Antibody Fv variants against a bacterial cytoplasmic protein

The target is a bacterial cytoplasmic protein, or possibly one domain of it.

Target sequence (residues written without a prefix): MIVGVARAELSLPGARGLKDKRRLVKSLVERAQHRFRVSAAEIDHHDTWRRAAVGFACVSTSTRHAHEILSEIAGFVERQDEIVLMDFQVEIR

Starting Fv (heavy chain H: and light chain L:, each numbered sequentially): VH: EVQLQQSGPELVKPGASVKISCKTSGYNITHYFMYWVKQSLGKSLEWIGGNSALTGFTTYKQFFKGKATLTVDKSSSTAYMELRSLTSEDSAVYYCARTDFGTGGTFAFWGQGTSVTVSS VL: DIVMTQSQKFMSTSVGDRVSVTCKSSQNINNYLAWYQQKPGQSPKALIYSASNRFSGVPDHFTGSGSGTDFTLTISNVQSADLAEYFCQQDLSDVSTFGGGTKLEIK

This is the structural model for those sequences.
């Protein structure tokens, strides 16, 4: 069993407060869960409305397939208009 | 052990281009963005930009757009920065750098640096 | 861009002393601050992330403190091996910026 894990480090330069951040991050998390059938959640920077970290996890039978899923997620996150992807950190377990 | 090994010193003429390499070992190059930092004579550090080997995504500080081009070759696990239209203002030591998992945007790993000297 | 200011360019100290390197940001950066050590002829080495957390292998006589706009790297019981330049960095924004550096000289 292969578990692909990723941590997306995000900047939210357009967010105007914590409520605005929660809306953006919740939307990102929910759309990623639906589109990719993965576990996802905000995992850090909860007290900072200009930053967020979102974790992703997928289960696969191959390292190559896990990387493909995580690459698709990274591309999805990169295309979001109000979110800047600062880093996308991967572990394969 | 994570290692970032950069290409050797460059002595070049104004107007030329240079391409600096940063060969990675001890991890999968697609697992982290690669960043580049300029250190001018007199020790200022400047963030240049970053590149994802996973997706090809590239970001630049505005000043370096048009000056620097970041690329990656996954098959050789090597990141590159090309600097074009060199002037004396481009003379500096250039570093590649990588973050670590969960430590934000702090650069936990650095290449040894590549000295670029632009002289007529 | 967020400007990071290290007002002291040079500091002289003696082995065994306690020294504080300061860094100020042009705006509130919460705890999104890192400290680096650069010894002569070497690349920077990360010491502190998130204002106060030491990287593995960093001696515990290095202590990071502060939040908001004012930050301090304290070096207690200074050793000859601490001869280096020290830089702060903010990583709050997608465009990261560094302080100008503080050179520590050991008498």
């Amino acid at each position: 069993m292969i578990v692909g894990v990723a941590r997306a480090e995000l900047s939210l330069p357009g967010a105007r407060g914590l409520k605005d951040k929660r809306r953006l991050v919740k939307s990102l998390v929910e759309r990623a869960q639906h589109r990719f059938r993965v576990s996802a959640a905000e995992i850090d920077h909860h007290d900072t409305w200009r930053r967020a970290a979102v974790g992703f996890a997928c289960v696969s039978t191959s390292t190559r397939h896990a990387h493909e899923i995580l690459s698709e997620i990274a591309g999805f996150v990169e295309r979001q208009d109000e979110i800047v992807l600062m880093d996308f950190q991967v572990e394969i377990r | 052990e994570v290692q970032l090994q950069q290409s050797g010193p460059e002595l070049v003429k104004p107007g030329a281009s240079v391409k600096i390499s940063c060969k990675t070992s001890g991890y999968n190059i697609t697992h982290y963005f690669m960043y580049w930092v300029k250190q001018s004579l007199g020790k200022s550090l400047e963030w240049i930009g970053g590149n994802s080997a996973l997706t090809g995504f590239t970001t630049y500080k505005q000043f370096f757009k048009g000056k620097a081009t970041l690329t990656v070759d996954k098959s050789s696990s090597t990141a590159y920065m090309e600097l074009r239209s060199l002037t004396s203002e481009d003379s500096a030591v250039y570093y590649c750098a990588r973050t670590d998992f969960g430590t934000g945007g702090t650069f936990a790993f650095w290449g040894q640096g590549t000295s670029v000297t632009v002289s007529s | 861009d967020i400007v990071m200011t290290q007002s002291q360019k040079f500091m002289s100290t003696s082995v065994g002393d306690r020294v504080s390197v300061t860094c100020k940001s042009s705006q509130n950066i919460n705890n999104y601050l890192a400290w680096y050590q650069q010894k002569p002829g070497q690349s920077p080495k990360a010491l502190i992330y998130s204002a106060s957390n030491r990287f593995s292998g960093v001696p515990d006589h290095f202590t990071g403190s502060g939040s908001g706009t004012d930050f301090t790297l304290t070096i207690s019981n200074v050793q000859s091996a601490d001869l280096a330049e020290y830089f702060c960095q903010q990583d709050l924004s997608d465009v990261s910026t560094f302080g100008g550096g503080t050179k520590l000289e050991i008498k």

All structures and binding changes described here are a model's predictions, not experimental observations.

1. The first mutant carries L:L92D in CDR-L3 and ranks lower than the starting design, which is kept. L:Leu92 packs against Arg50 in a target loop, whereas the aspartate forms no salt bridge there and only grazes His65. The heavy chain also loses the hydrogen bond from H:His31 to His67 and the packing of H:Phe33 on Leu85 and Met86. Arginine has a long hydrocarbon stem, and covering it may be worth more here than offering an opposite charge.

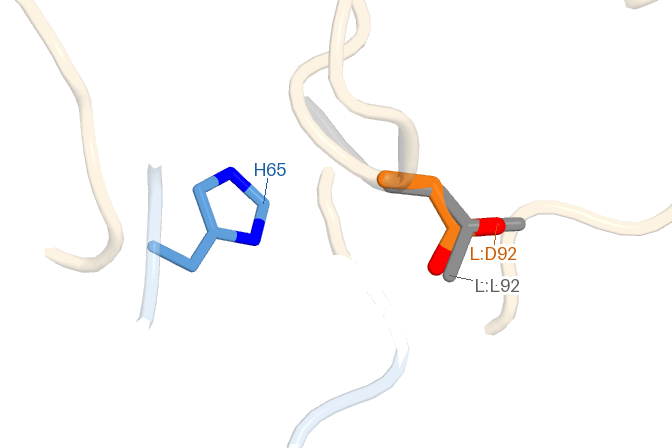
L:L92D near target His65, with the old binder overlaid on the new pose, the old side chain in gray, the new one in orange and the target in blue. Throughout, dashed lines are the polar contacts of just the one model drawn; the text follows the consensus of the predictions, so the two can differ.

2. Pairing H:F33L in CDR-H1 with H:L54G in CDR-H2 leaves predicted affinity about the same, and neither swap is kept. H:Phe33 lies along the target strand from Leu85 to Phe88, with a backbone hydrogen bond to Asp87; leucine retains only the packing on Phe88. Glycine gives up the contacts of H:Leu54 with Ser71 and Phe88, and H:Thr55 lets go of Glu78. In return, H:Tyr35 packs on and hydrogen-bonds to Asp87, and H:Tyr32 bonds to Glu91. These gains plausibly offset the losses, though the two swaps cannot be judged separately.

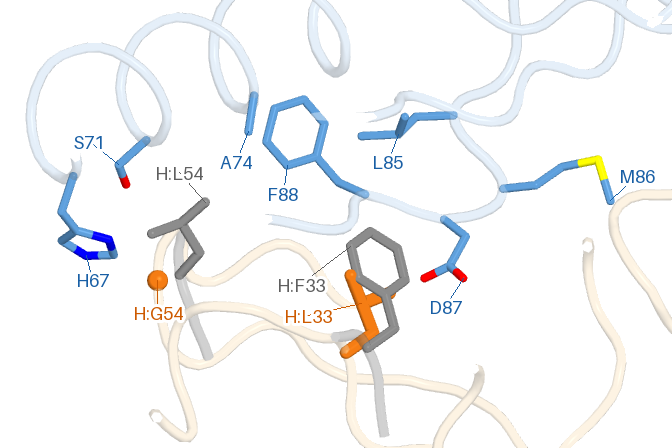
H:F33L and H:L54G with target His67, Ser71, Ala74 and Leu85 through Phe88.

3. H:F33I together with L:D94E in CDR-L3 is favored by the calculation and becomes the best design so far. Isoleucine packs only on Asp87, a much smaller footprint than the phenylalanine's, while L:Glu94 rests on Val84 as the aspartate did. H:Tyr35 again gains packing and a hydrogen bond with Asp87, L:Asn30 adds a hydrogen bond to Arg50, and H:Thr55 stops packing on Glu78. Both mutants with a smaller residue at H:33 show the tyrosine reaching Asp87, so removing the ring may make room for it. Neither swap is tested alone, however, and both are carried forward.

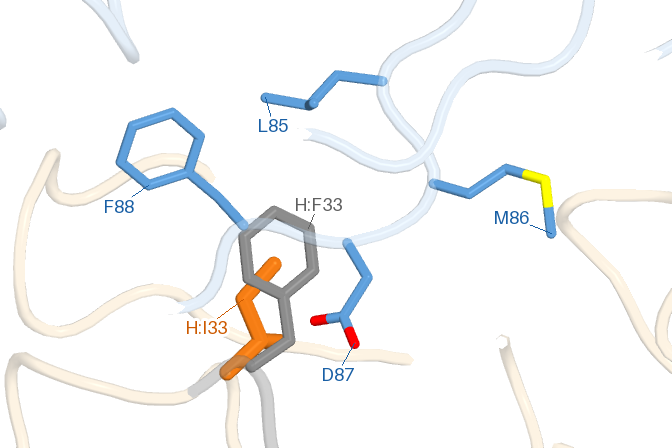
H:F33I beside target Leu85, Met86, Asp87 and Phe88.

4. With H:G104L in CDR-H3, predicted affinity decreases sharply, and the swap is dropped. H:Gly104 sits just at the edge of contact with Glu9, Asp87 and Gln89. The leucine finds no stable partner, and the Fv adopts a different pose. A likely reading is that the original arrangement has little room for a large side chain, or needs a backbone shape that suits glycine.

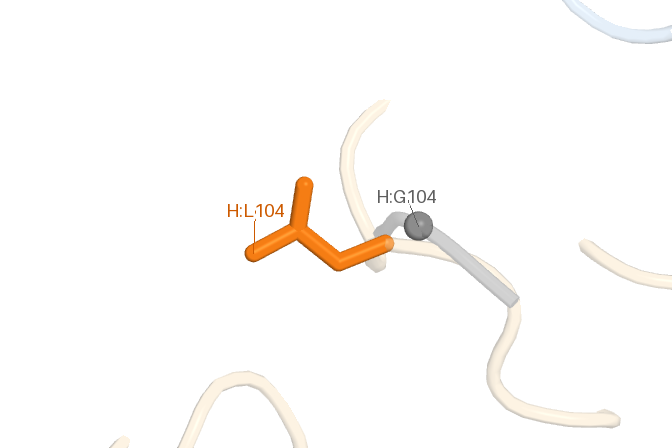
H:G104L with the old binder overlaid on the new pose, where no target residue is near enough to be drawn.

5. H:G104R, at the same position, ranks about level with the best design so far and is not adopted. The arginine does not pair with Glu9 or Asp87, the acids near the glycine. Instead the pose changes again, and it hydrogen-bonds to Thr61 and His65 and packs on the histidine. These contacts may supply compensation that leucine lacks, but the tie does not show that arginine fits the original pose.

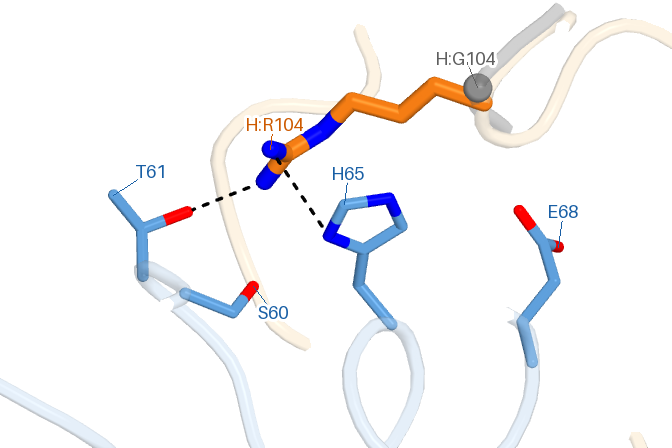
H:G104R with target Ser60, Thr61, His65 and Glu68, the old binder overlaid on the new pose.

6. The swap L:L92I is inferior by the score, so leucine stays. In the best design so far, L:Leu92 packs on both Arg50 and Arg51. Isoleucine holds only Arg51, and a hydrogen bond gained between L:Tyr32 and Thr48 does not make up the difference. Since the two side chains are equally large and nonpolar, shape seems to matter: branching closer to the backbone may keep isoleucine from covering both arginines.

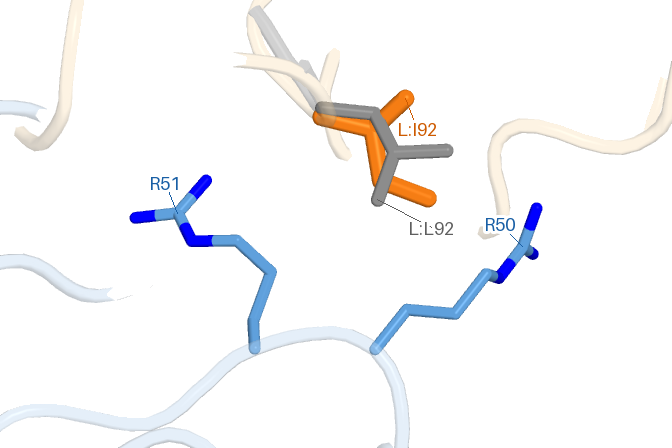
L:L92I beside target Arg50 and Arg51.

7. L:N30L in CDR-L1 is computed to be strongly unfavorable and is set aside. L:Asn30 hydrogen-bonds to Thr48 and Arg50 in the target loop. Leucine is similar in size but can only pack on Thr48, and the mutant ranks lower even though H:Tyr32 picks up a bond to Glu91. This spot appears to need the amide's ability to donate and accept hydrogen bonds.

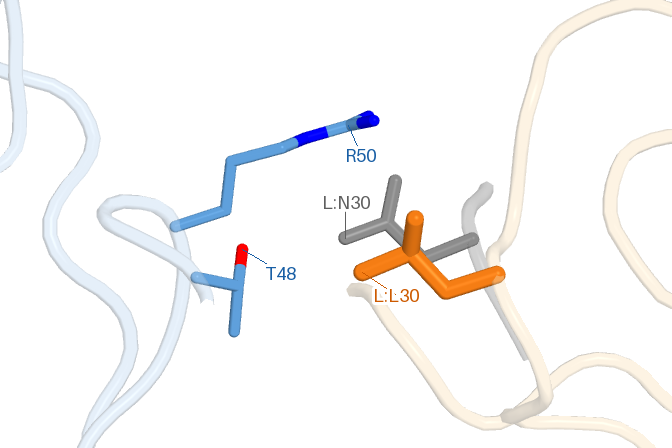
L:N30L beside target Thr48 and Arg50.

8. The mutant with L:S93G in CDR-L3 ranks far lower, and serine is retained. Both residues merely brush Met86, and the only other change is a hydrogen bond gained from H:Tyr32 to Glu91, so the contacts do not explain the result. One possibility is that glycine loosens the loop that presents L:Leu92 and L:Glu94.

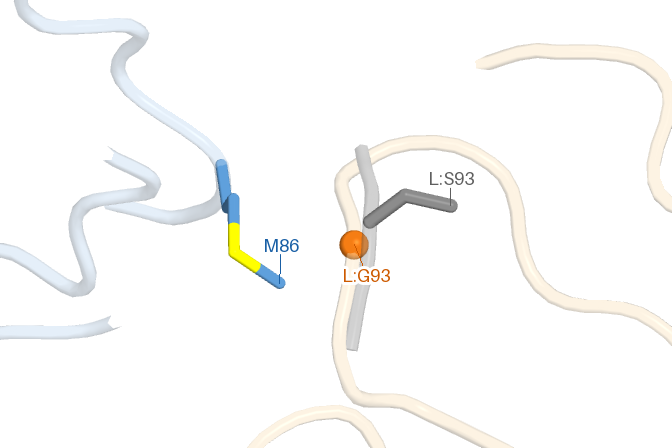
L:S93G near target Met86.

9. For H:T30A in CDR-H1 the calculation shows no real change, and the best design so far stands. The threonine makes only glancing contact with His67 on the target helix, and alanine makes no lasting contact. The position seems to be peripheral, with little to lose by trimming it.

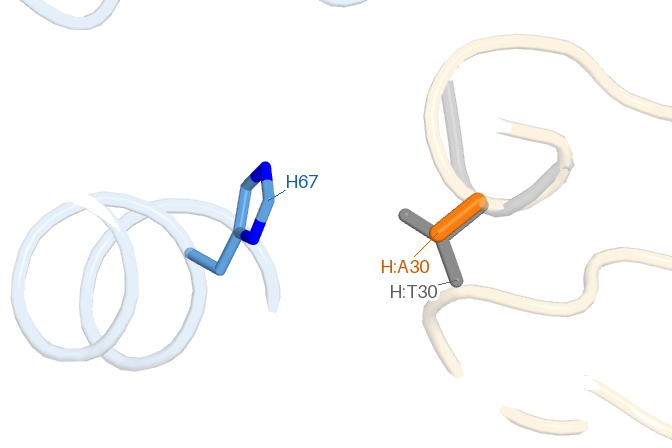
H:T30A near target His67.

10. L:L92Q is disfavored by the calculation and is not kept. In place of leucine's packing on Arg50 and Arg51, glutamine only skims Arg51 and Met86. L:Tyr32 gains a hydrogen bond to Thr48, but L:Asn30 loses its bonds to Thr48 and Arg50, and L:Asn28 loses its backbone bond to Arg50. Aspartate, isoleucine and glutamine all give up the packing on Arg50 and all rank lower, which suggests that this contact helps seat the light chain.

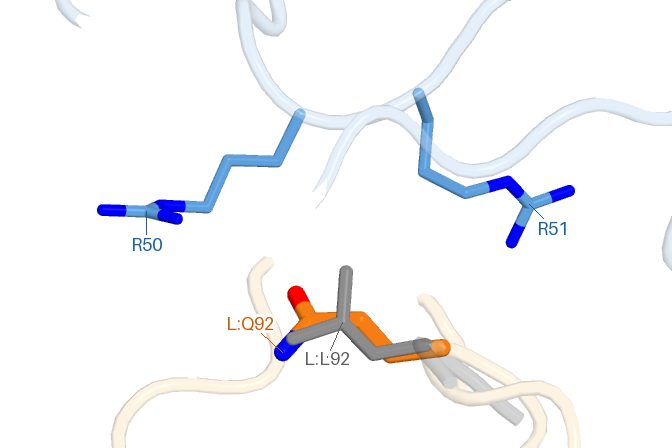
L:L92Q beside target Arg50 and Arg51.

11. Predicted affinity falls steeply with H:Y32A in CDR-H1, so the tyrosine remains. H:Tyr32 packs on Gln89, in the strand that CDR-H3 also grips. With alanine the Fv takes another pose, in which this residue lies loosely near Glu68 and Ser71. The ring may therefore do more to orient the antibody than its modest contact suggests.

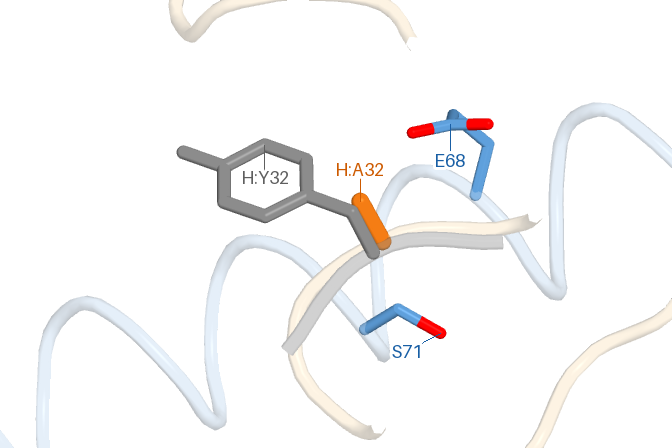
H:Y32A with target Glu68 and Ser71, the old binder overlaid on the new pose.

12. The combination of H:T30D and L:S93F is computed to be roughly neutral, and neither swap goes forward. Aspartate loses the threonine's faint contact with His67, much as alanine did. Phenylalanine, despite its bulk, only grazes Ser11 and Met86. Unless opposing effects cancel, L:93 seems not to need the serine hydroxyl, which fits the idea that glycine's cost arises in the backbone.

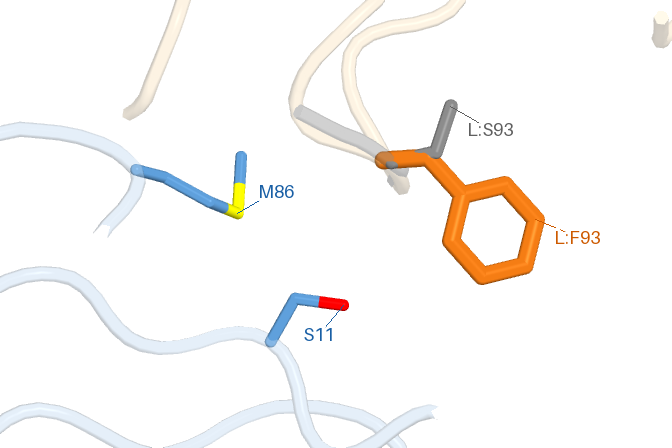
L:S93F near target Ser11 and Met86.

13. H:Y32S is far inferior by the score and is discarded. The packing on Gln89 disappears, the pose shifts, and the serine hydrogen-bonds to Glu68 instead. A small hydroxyl-bearing residue thus fares much like alanine, pointing to the tyrosine's bulky ring as the feature that holds the original arrangement.

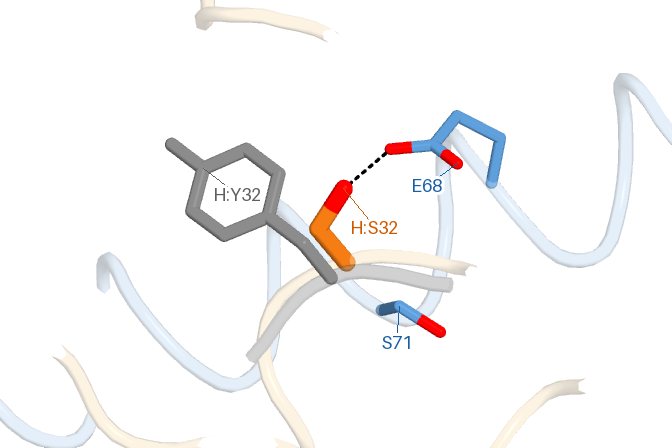
H:Y32S with target Glu68 and Ser71, the old binder overlaid on the new pose.

14. With H:F57S in CDR-H2, predicted affinity increases, and this mutant becomes the best design so far. H:Phe57 packs against Glu78 on the target helix but has no hydrogen bond to offer the carboxylate. Serine supplies one, and the neighboring H:Thr55 regains its packing on the same glutamate. A small polar group is probably a better partner for this charge than a nonpolar ring.

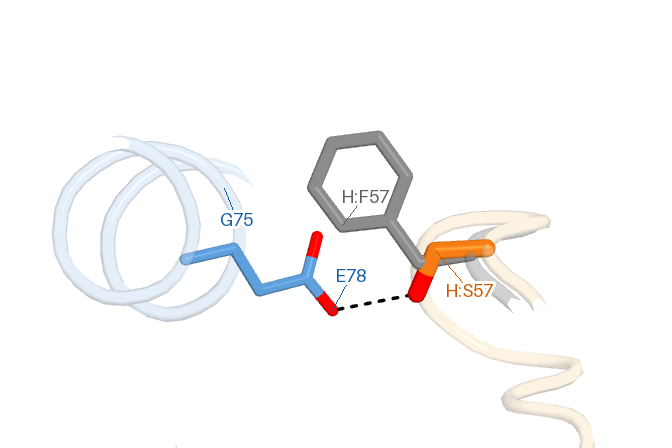
H:F57S beside target Gly75 and Glu78.

15. The swap L:Y32D in CDR-L1 ranks lower and is left behind. L:Tyr32 hydrogen-bonds to His45 and packs on His45, Thr48 and Arg51; aspartate trades all of this for a salt bridge to Arg51. L:Asn30 loses its bonds to Thr48 and Arg50, and H:His31 loses its bond to the Val90 backbone. In CDR-H3, H:Phe101 gains packing on Ala6 and H:Gly104 a backbone bond to Gln89, but H:Asp100 comes close to the like charge of Glu91. The salt bridge appears too little to replace the ring's broad coverage and the bonds around it.

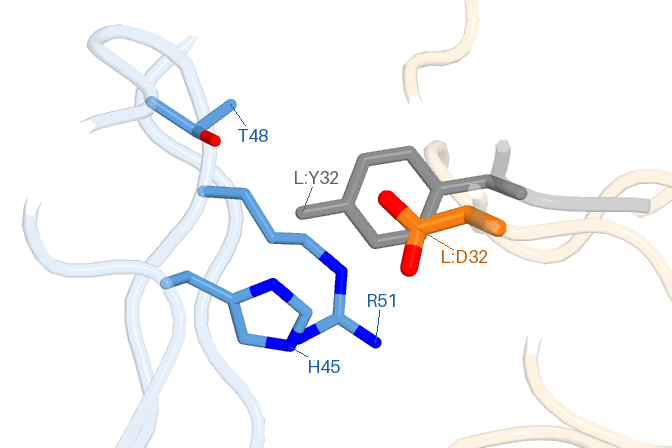
L:Y32D with target His45, Thr48 and Arg51.

16. H:Y35L in CDR-H1 combined with L:E94M is strongly disfavored by the calculation, and both swaps are dropped. H:Tyr35 hydrogen-bonds to the Met86 backbone and to Asp87, on which it also packs. The shorter leucine makes no stable contact, and H:Thr99 loses its packing on Asp87 as well. Methionine at L:94 keeps the Val84 contact and adds Met86. Loss of the tyrosine is the likelier cause, although the paired swaps leave that unproven.

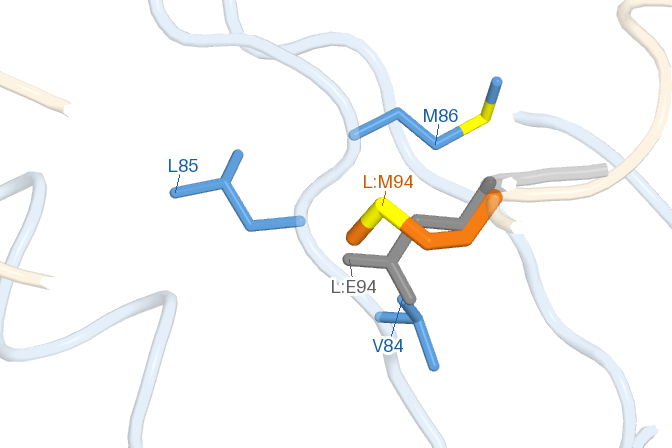
L:E94M with target Val84, Leu85 and Met86.

17. H:G105P in CDR-H3 is superior by the score and is carried forward. The glycine has no stable contact with the target, whereas the proline ring packs on Met86. That flexible, nonpolar side chain is a natural partner for the ring, and proline may also stiffen the loop in a shape suited to the strand.

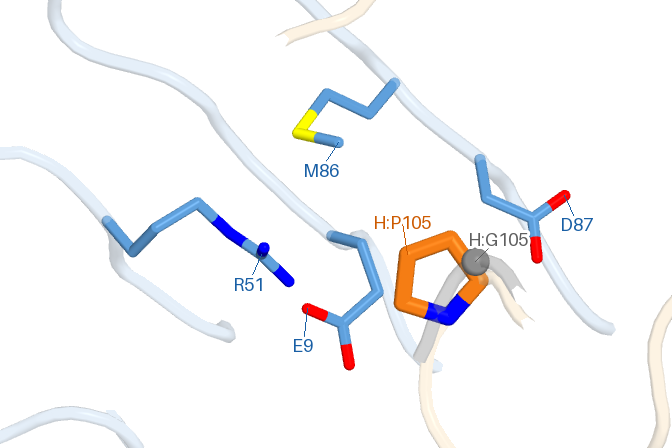
H:G105P with target Glu9, Arg51, Met86 and Asp87.

The best design overall is this last mutant, carrying H:F33I, H:F57S, H:G105P and L:D94E. It ranks far higher than the start, and its interface is predicted with confidence.

Final sequence: VH: EVQLQQSGPELVKPGASVKISCKTSGYNITHYIMYWVKQSLGKSLEWIGGNSALTGSTTYKQFFKGKATLTVDKSSSTAYMELRSLTSEDSAVYYCARTDFGTGPTFAFWGQGTSVTVSS VL: DIVMTQSQKFMSTSVGDRVSVTCKSSQNINNYLAWYQQKPGQSPKALIYSASNRFSGVPDHFTGSGSGTDFTLTISNVQSADLAEYFCQQDLSEVSTFGGGTKLEIK

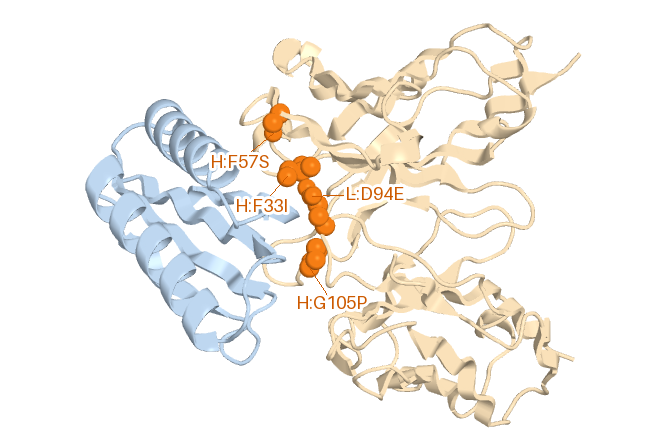
The final complex, with the target in pale blue, the binder in pale orange and the side chains that differ from the start as orange spheres.

The predictions favor a binder that follows the target strand from Val84 to Glu91 while holding the helix and the loop around Thr48. Along the strand, they favor the ring of H:Tyr32 on Gln89, a compact nonpolar proline at H:105 on Met86, and probably the long hydrogen-bonding reach of H:Tyr35 to Met86 and Asp87. Isoleucine at H:33 and glutamate at L:94 are supported only as a pair. H:His31, H:Thr99, H:Asp100, H:Phe101 and H:Gly102 also engage this strand, but their individual contributions are untested.

On the helix, the calculation prefers a small hydrogen-bond donor at H:57 facing Glu78, next to H:Thr55. Around His45, Thr48, Arg50 and Arg51, it prefers a polar amide at L:30, an aromatic ring at L:32 and leucine specifically at L:92.

By these predictions, the things to avoid are replacing that packing with aspartate just because arginines are near, making L:30 nonpolar, shrinking H:Tyr32 and placing glycine at L:93. The large side chains tried at H:104 change the pose with no predicted gain, and H:30 appears to have little influence.